The starting design was a 73-residue minibinder set against a SpoU rRNA methylase family enzyme from Methanococcaceae. Nothing was measured at the bench: all structures and effects on binding were computed.

Target sequence: MFIALHNTFSSKQLEEFTKTVFGMGIDSVIFTRATGSAAQNGVPIAQKLAIKLNKNLMFLEDIDDAVEILNPERVILVADRGIASEKIDFKSIGKRDLIIFSGNSSGFSKKELEKGNGMHILENNIGAIGEVAIFLYKMNE

Starting binder sequence: MKKMKLKNPTVYQKGDSLVVELRLEYEDGEIETYTLEFKSKKIAKRVRDVFYSRSPEAVKLLIEEKEKEEEEE

Modelled complex:
């Protein structure tokens, strides 16, 4: 499976997301629409970590570009229960799935949600780092 | 040919172009770095094959696509 963070502008968030995903045994991390400090400062930090750990990175402009390159069976957008009423089914997730987390506190736009399947992990939003950590913990159970 | 491993493949997108950074580590510890810029996402399958397999064969095909693109220019 592929793990992505969409629309982060924070170098710290980009770094911590990379550390979390790689540290939990996932080989590839994708960033879509990383901007500002995330793009300028966070990308070099993530690359140094990926070199050290022999892991894979993609830095892409948008969700559509990630879908084109990876050709996933499913695109899952992790959103709050109020936005995405379907609960994620951890057992259904396979090697060809793309799981996207939001790096923006506003979440995914309506247009972005139409690009895949919105699903929730938790009742309340705890931010992308916590959500990806819980997601990966549950996948490894 | 030397036995080699693909290390830390990375993709950067610049508008309609993809920049693919490849690091090849050989048995003697030598690292060879390739930075390949493709003008379009038409090479998506070759990039995907590298990221899914990390095989020397997938890497060779991707490099061949860059050589082919340069000849057409």
């Amino acid at each position: 499976m592929f793990i992505a963070l969409h629309n982060t502008f924070s170098s710290k968030q980009l770094e911590e997301f990379t550390k979390t995903v790689f540290g939990m045994g996932i080989d590839s991390v994708i960033f879509t629409r990383a901007t500002g400090s995330a793009a300028q400062n966070g990308v070099p930090i993530a690359q140094k970590l990926a070199i050290k750990l022999n892991k894979n990175l993609m830095f892409l402009e948008d969700i559509d570009d990630a879908v084109e390159i990876l050709n996933p069976e499913r695109v899952i957008l992790v959103a709050d229960r109020g936005i995405a009423s379907e609960k994620i089914d951890f057992k259904s997730i396979g090697k060809r799935d793309l799981i996207i987390f939001s790096g923006n506190s506003s979440g995914f736009s309506k247009k972005e949600l139409e690009k895949g399947n919105g699903m929730h992990i938790l009742e309340n939003n705890i931010g992308a780092i916590g959500e990806v950590a819980i997601f990966l913990y549950k996948m490894n159970e | 040919m030397k036995k080699m491993k693909l290390k830390n493949p990375t993709v950067y997108q610049k508008g309609d172009s993809l920049v693919v950074e490849l690091r090849l580590e050989y048995e003697d510890g030598e690292i060879e770095t390739y930075t390949l810029e493709f003008k379009s996402k038409k090479i998506a399958k070759r990039v995907r094959d590298v990221f899914y397999s990390r095989s020397p064969e997938a890497v060779k095909l991707l490099i061949e696509e860059k050589e082919k693109e340069e000849e057409e220019e």

The binder's first strand lay alongside a target strand, with binder P9, V11 and Q13 pairing backbone to backbone with target L57 and F59. From the binder's first helix, A44 and R48 rested on target I69, F51 on target N56 and M58, and Y52 on target F2. In the binder's loops, K41 formed salt bridges with target D65 and E68, and R54 hydrogen-bonded to target N54 and N56.

Every swap was made in the template, meaning the best binder so far, which at first was the starting design.

## Design 1

A to I at position 44, in the first helix, ranked worse than the template. Alanine had touched target I69, and isoleucine reached target E68 as well. However, binder L18 lost its contact with target I69, and binder R48 came off target L70. The branched side chain may have crowded a spot that was already snug, and alanine stayed.

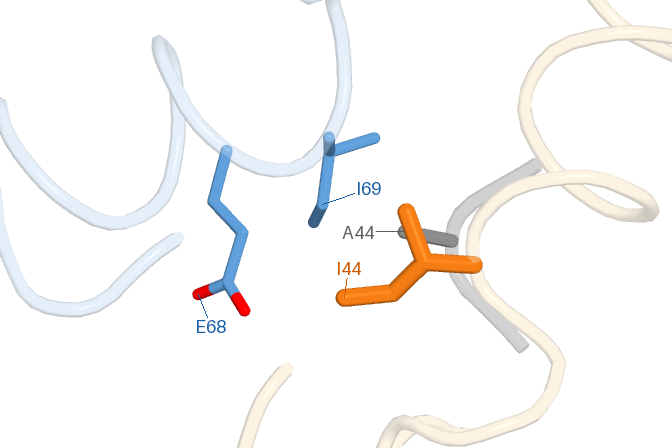
A to I at position 44 beside target E68 and I69, with the old side chain gray, the new one orange and target residues blue. Dashes in these pictures mark polar contacts in a single prediction; the text counts only contacts that most of the models share.

## Design 2

Q to K at position 13, in the first strand, left the ranking about the same. Lysine kept the backbone pairing with target F59 and replaced glutamine's hydrogen bonds to target E61 and D65 with salt bridges. Meanwhile binder K41 lost its bridge to target D65 and binder A44 left target I69, so gains and losses may have cancelled. The swap was not kept.

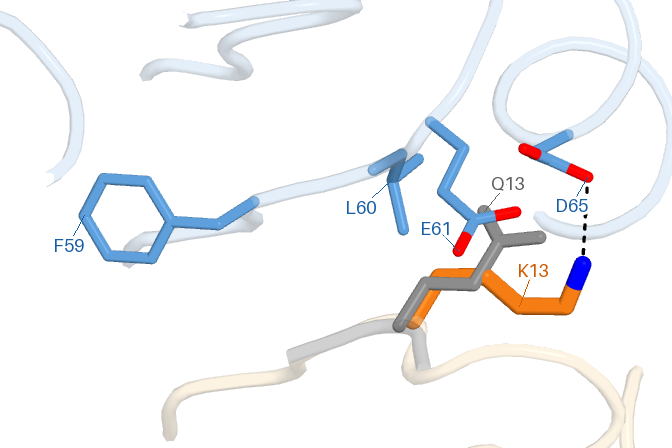
Q to K at position 13, with target F59, L60, E61 and D65.

## Design 3

With Q to Y at position 13, the predicted effect was strongly negative. The binder could no longer be placed reliably on the target, leaving no new contacts to read. Since glutamine and lysine both fitted, this acidic patch may suit a flexible polar chain better than a rigid ring. The template stood.

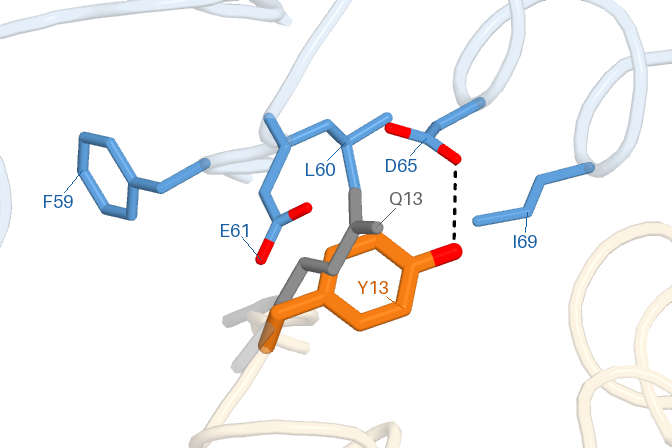
Q to Y at position 13, with target F59, L60, E61, D65 and I69.

## Design 4

Swapping R to F at position 54, in a binder loop, gave a design that ranked worse and was set aside. Arginine had hydrogen-bonded to target N54 and N56, whereas phenylalanine, whose side chain has no donor, found no lasting partner. Binder T10 also lost its hold on target Q47. Added packing by binder N8 on target N54 and K55 apparently did not make up for the missing polar contacts.

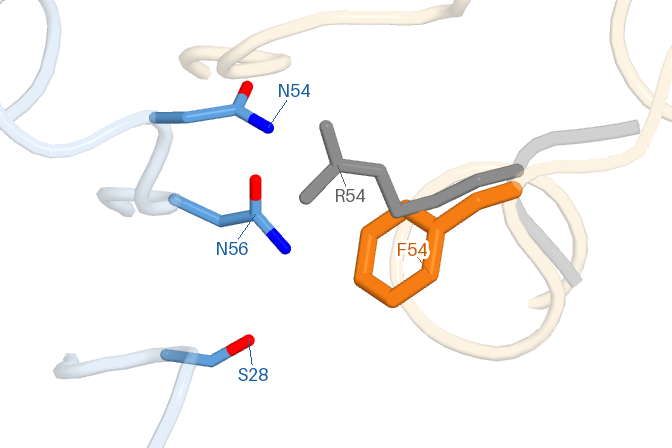
R to F at binder position 54, with target S28, N54 and N56.

## Design 5

This design combined Y to W at position 12, Q to H at position 13 and L to Y at position 18. It ranked far worse and was dropped. The old residues had touched target F59, I69 and the acidic patch, but the variant gave no trustworthy arrangement to compare. A ring at position 13 echoed design 3, though the blame could not be assigned to any one swap.

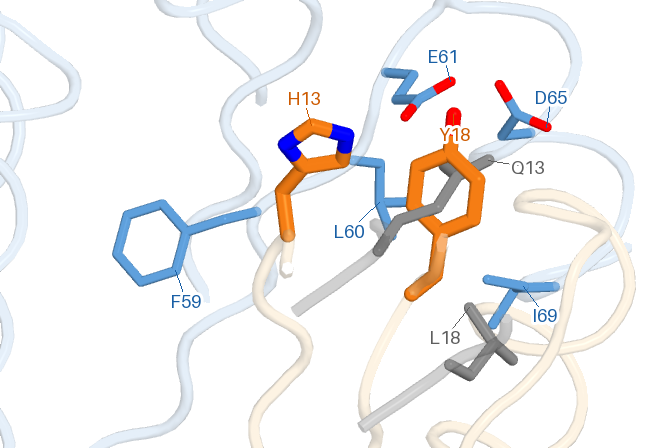
Q to H at position 13 and L to Y at position 18, laid onto the template's pose beside target F59, L60, E61, D65 and I69.

## Design 6

Y to H at position 12 had a neutral predicted effect. Histidine lay against target F59 as tyrosine had and added a hydrogen bond to target Q47, while binder T10 lost its own bond to that residue. The target glutamine seemed simply to have changed partners, and the template kept tyrosine.

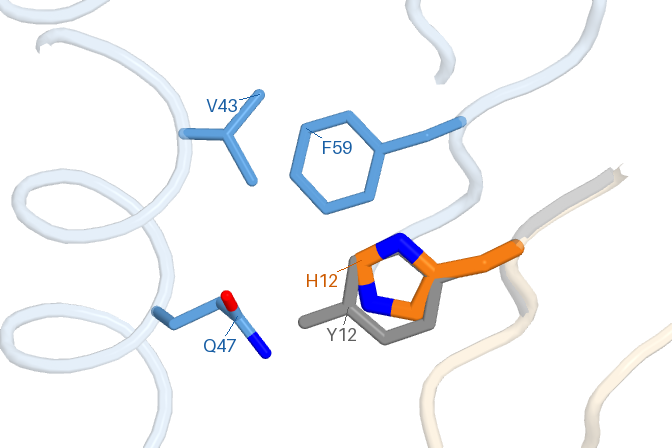
Y to H at position 12, with target V43, Q47 and F59.

## Design 7

P to M at position 9, in the first strand, ranked better. The pairing with target L57 held, and proline's packing on target N56 gave way to a hydrogen bond from the binder backbone. Proline lacks an amide hydrogen, so the benefit plausibly came from restoring that donor more than from methionine's side chain. Nearby, target N54 gained a hydrogen bond from binder K7 and lost bonds with binder N8 and R54. This design became the template.

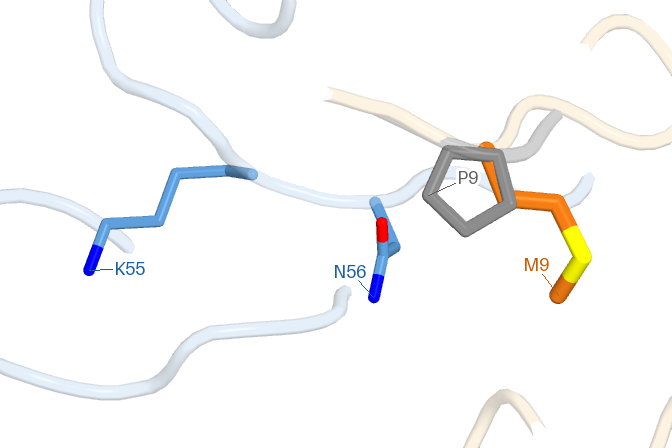
P to M at position 9, with target K55 and N56.

## Design 8

M to A at position 9 came together with K to Y at position 66 and E to L at position 70. The predicted effect was positive, and all three were carried forward in the new template. Alanine made the same backbone bonds to target N56 and L57 as methionine. The other two positions, in the binder's second helix, had no persistent contact with the target before or after. The contacts did not explain the gain, and this design alone could not apportion it.

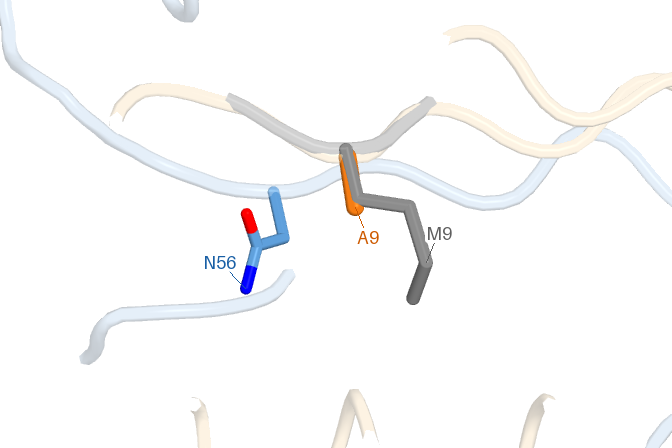
M to A at position 9, with target N56.

## Design 9

A to M at position 9, Y to F at position 12 and L to F at position 18 together ranked worse, so the template was unchanged. Binder M9 kept the backbone bonds, binder F12 touched target Q47 as well as F59, and binder F18 stayed on target I69. Binder F51 gained packing, but binder T10 lost its hydrogen bond to target Q47. Broader packing did not mean a better rank, and the swaps could not be separated here.

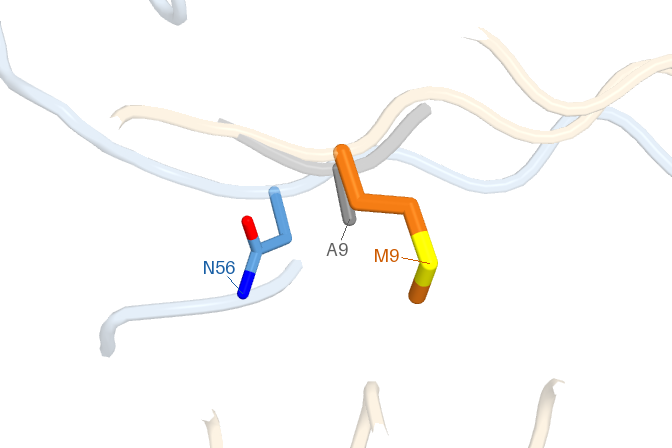
A to M at position 9, with target N56.

## Design 10

The ranking held about level after T to I at position 10. Isoleucine, branched like threonine and well suited to a strand, still sat against target Q47, L57 and F59. Threonine's hydrogen bond to target Q47 disappeared, as did that of binder E21, but binder Y12 formed one instead, which may have compensated. Threonine remained in the template.

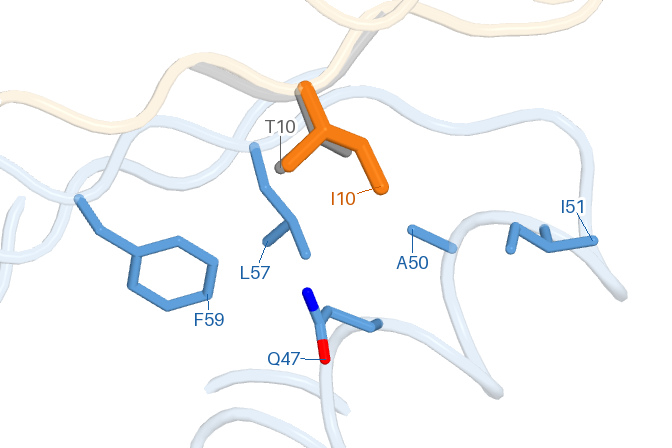
T to I at position 10, with target Q47, A50, I51, L57 and F59.

## Design 11

K to H at position 7, A to M at position 44 and F to L at position 51 were made together. The design ranked far worse and was discarded. Histidine kept a hydrogen bond to target N54 and added one to the backbone of target I51. Methionine spread onto target E68, and leucine lost phenylalanine's contacts with target S28 and L57. Elsewhere, binder G15 lost its bond to target E61, and binder R48 its packing on target I69. Crowding at position 44 would agree with design 1, but that swap was not isolated.

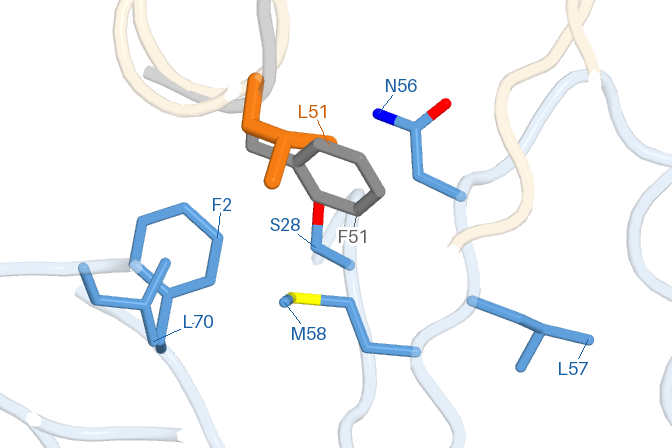
F to L at position 51, with target F2, S28, N56, L57, M58 and L70.

## Design 12

On its own, A to M at position 9 had a negative predicted effect, and alanine was retained. The backbone bonds to target N56 and L57 were unchanged, so the contacts offered no reason. The comparison did suggest that alanine had contributed to design 8, and methionine to the decline in design 9. Perhaps a long side chain was a burden where only the backbone engaged the target.

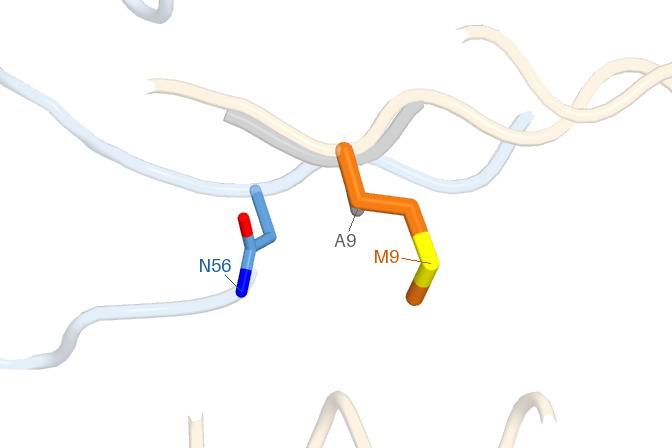
A to M at position 9, beside target N56.

## Design 13

T to I at position 10, Y to F at position 12 and K to R at position 41 jointly ranked about even with the template. Isoleucine kept threonine's packing without its hydrogen bond, phenylalanine added contact with target Q47, and arginine reproduced lysine's salt bridges to target D65 and E68. Shape and charge were largely conserved, which may explain the tie. None of the swaps was adopted.

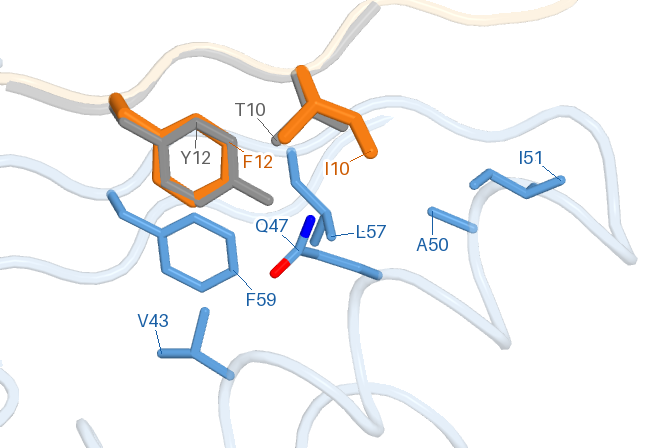
T to I at position 10 and Y to F at position 12, with target V43, Q47, A50, I51, L57 and F59.

## Design 14

K to L at position 7 made no appreciable difference to the ranking. Lysine's hydrogen bond to target N54 became a packing contact with the same residue, suggesting that this end of the strand needed neither the bond nor the charge. Lysine stayed.

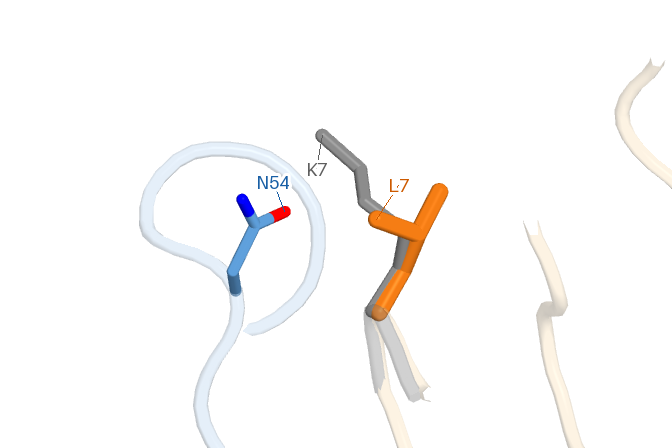
K to L at position 7, with target N54.

## Design 15

For N to L at position 8, the predicted effect was neutral. Asparagine had touched target I51 and bonded to the backbone of target K55. Leucine gave up that bond and covered both A50 and I51 on the target helix, apparently an even trade. The template did not change.

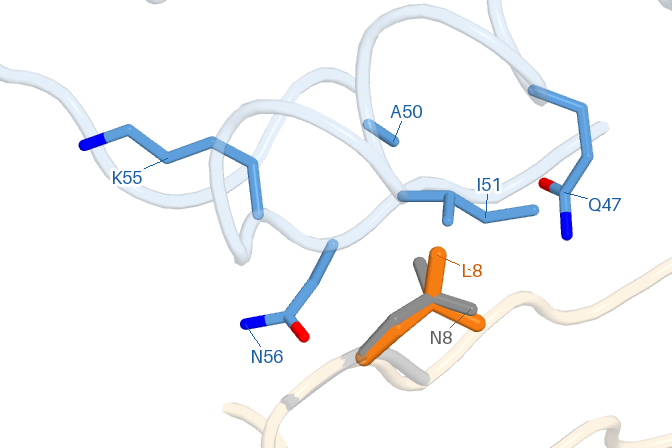
N to L at position 8, with target Q47, A50, I51, K55 and N56.

## Design 16

F to N at position 51 ranked about the same as the template and was not taken up. Asparagine lost the ring's contacts with target F2 and S28 but stayed against target N56 and M58, and the residue gained hydrogen bonds to target N56 and the L57 backbone. Binder R48 lost its bonds to target E68 and I69 and came near the like charge of target R96. The new polar contacts may have offset these costs.

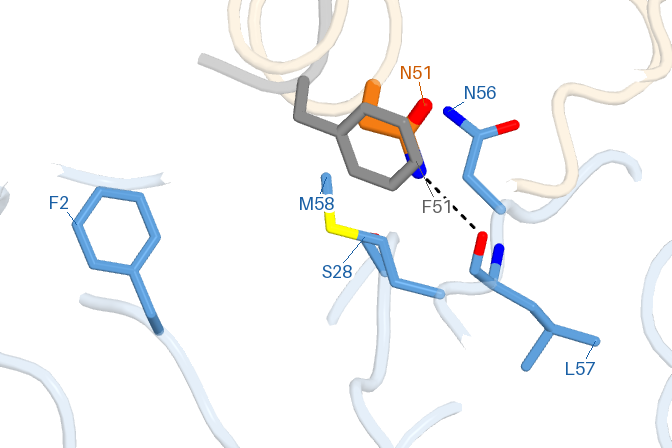
F to N at position 51, with target F2, S28, N56, L57 and M58.

## Design 17

After N to M at position 8, the design ranked neither better nor worse. Like leucine, methionine lay on target A50 and I51 and gave up the bond to the backbone of target K55. Nonpolar contact again seemed worth about as much as the hydrogen bond, and asparagine was kept.

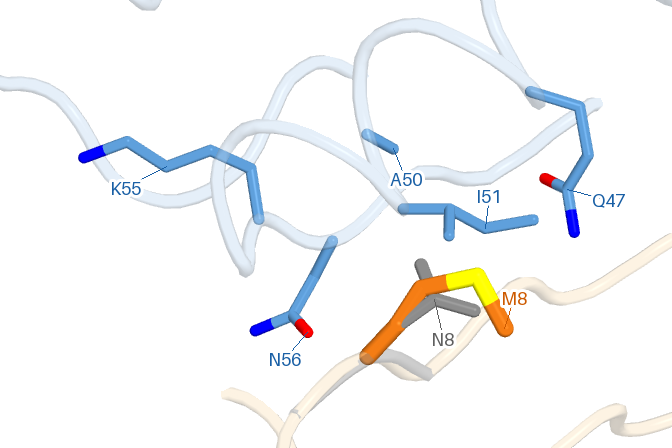
N to M at position 8, with target Q47, A50, I51, K55 and N56.

## Design 18

Y to F at position 26, K to R at position 41 and F to M at position 51 had a neutral combined effect in the prediction. Position 26 had no regular target contact with either ring, and arginine preserved the bridges to target D65 and E68. Methionine still covered target F2, N56 and M58, though not S28 or L57. Leucine had made those same contacts in design 11, so reduced packing here probably did not account for that large drop by itself. The template stood.

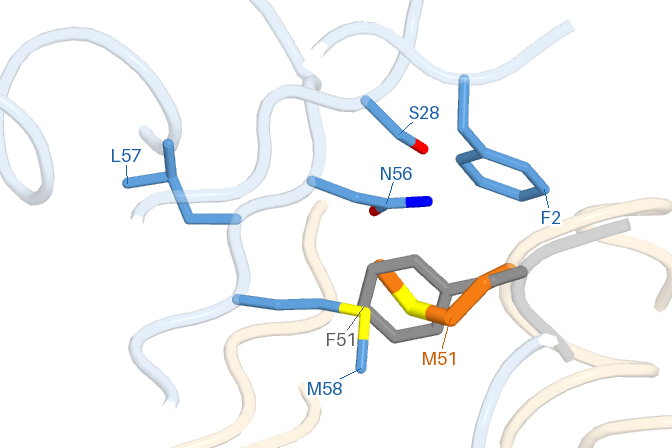
F to M at position 51, with target F2, S28, N56, L57 and M58.

## The resulting binder

Design 8 was the best overall. It ranked far better than the start, and its interface was predicted with confidence. Its net swaps were P to A at position 9, K to Y at position 66 and E to L at position 70.

Final binder sequence: MKKMKLKNATVYQKGDSLVVELRLEYEDGEIETYTLEFKSKKIAKRVRDVFYSRSPEAVKLLIEEYEKELEEE

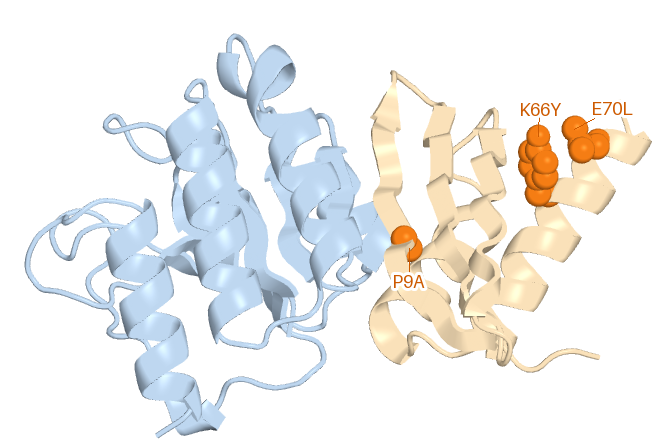
The whole final complex, with the target pale blue, the binder pale orange and side chains that differ from the start as orange spheres.

## What the predictions favored

The modelled interface rested on binder positions 9, 11 and 13 pairing with the target strand at L57 and F59, supported by a binder helix lying across target F2, M58, I69 and L70. The predictions favored a small residue with a free backbone amide at binder position 9, where alanine outranked methionine and methionine outranked proline. They also favored flexible, polar glutamine or lysine at 13, small alanine at 44, and hydrogen-bonding arginine at 54. Either lysine or arginine at 41 met target D65 and E68. Binder V11, R48 and Y52 were never varied, and the swaps at 66 and 70 were never tested alone.

Binder positions 7, 8, 10 and 51 accepted both polar and nonpolar side chains without gain, and position 12 accepted histidine for tyrosine. The predictions argued against proline at 9, a bulky ring at 13, added bulk at 44, and a nonpolar ring in place of the arginine at 54.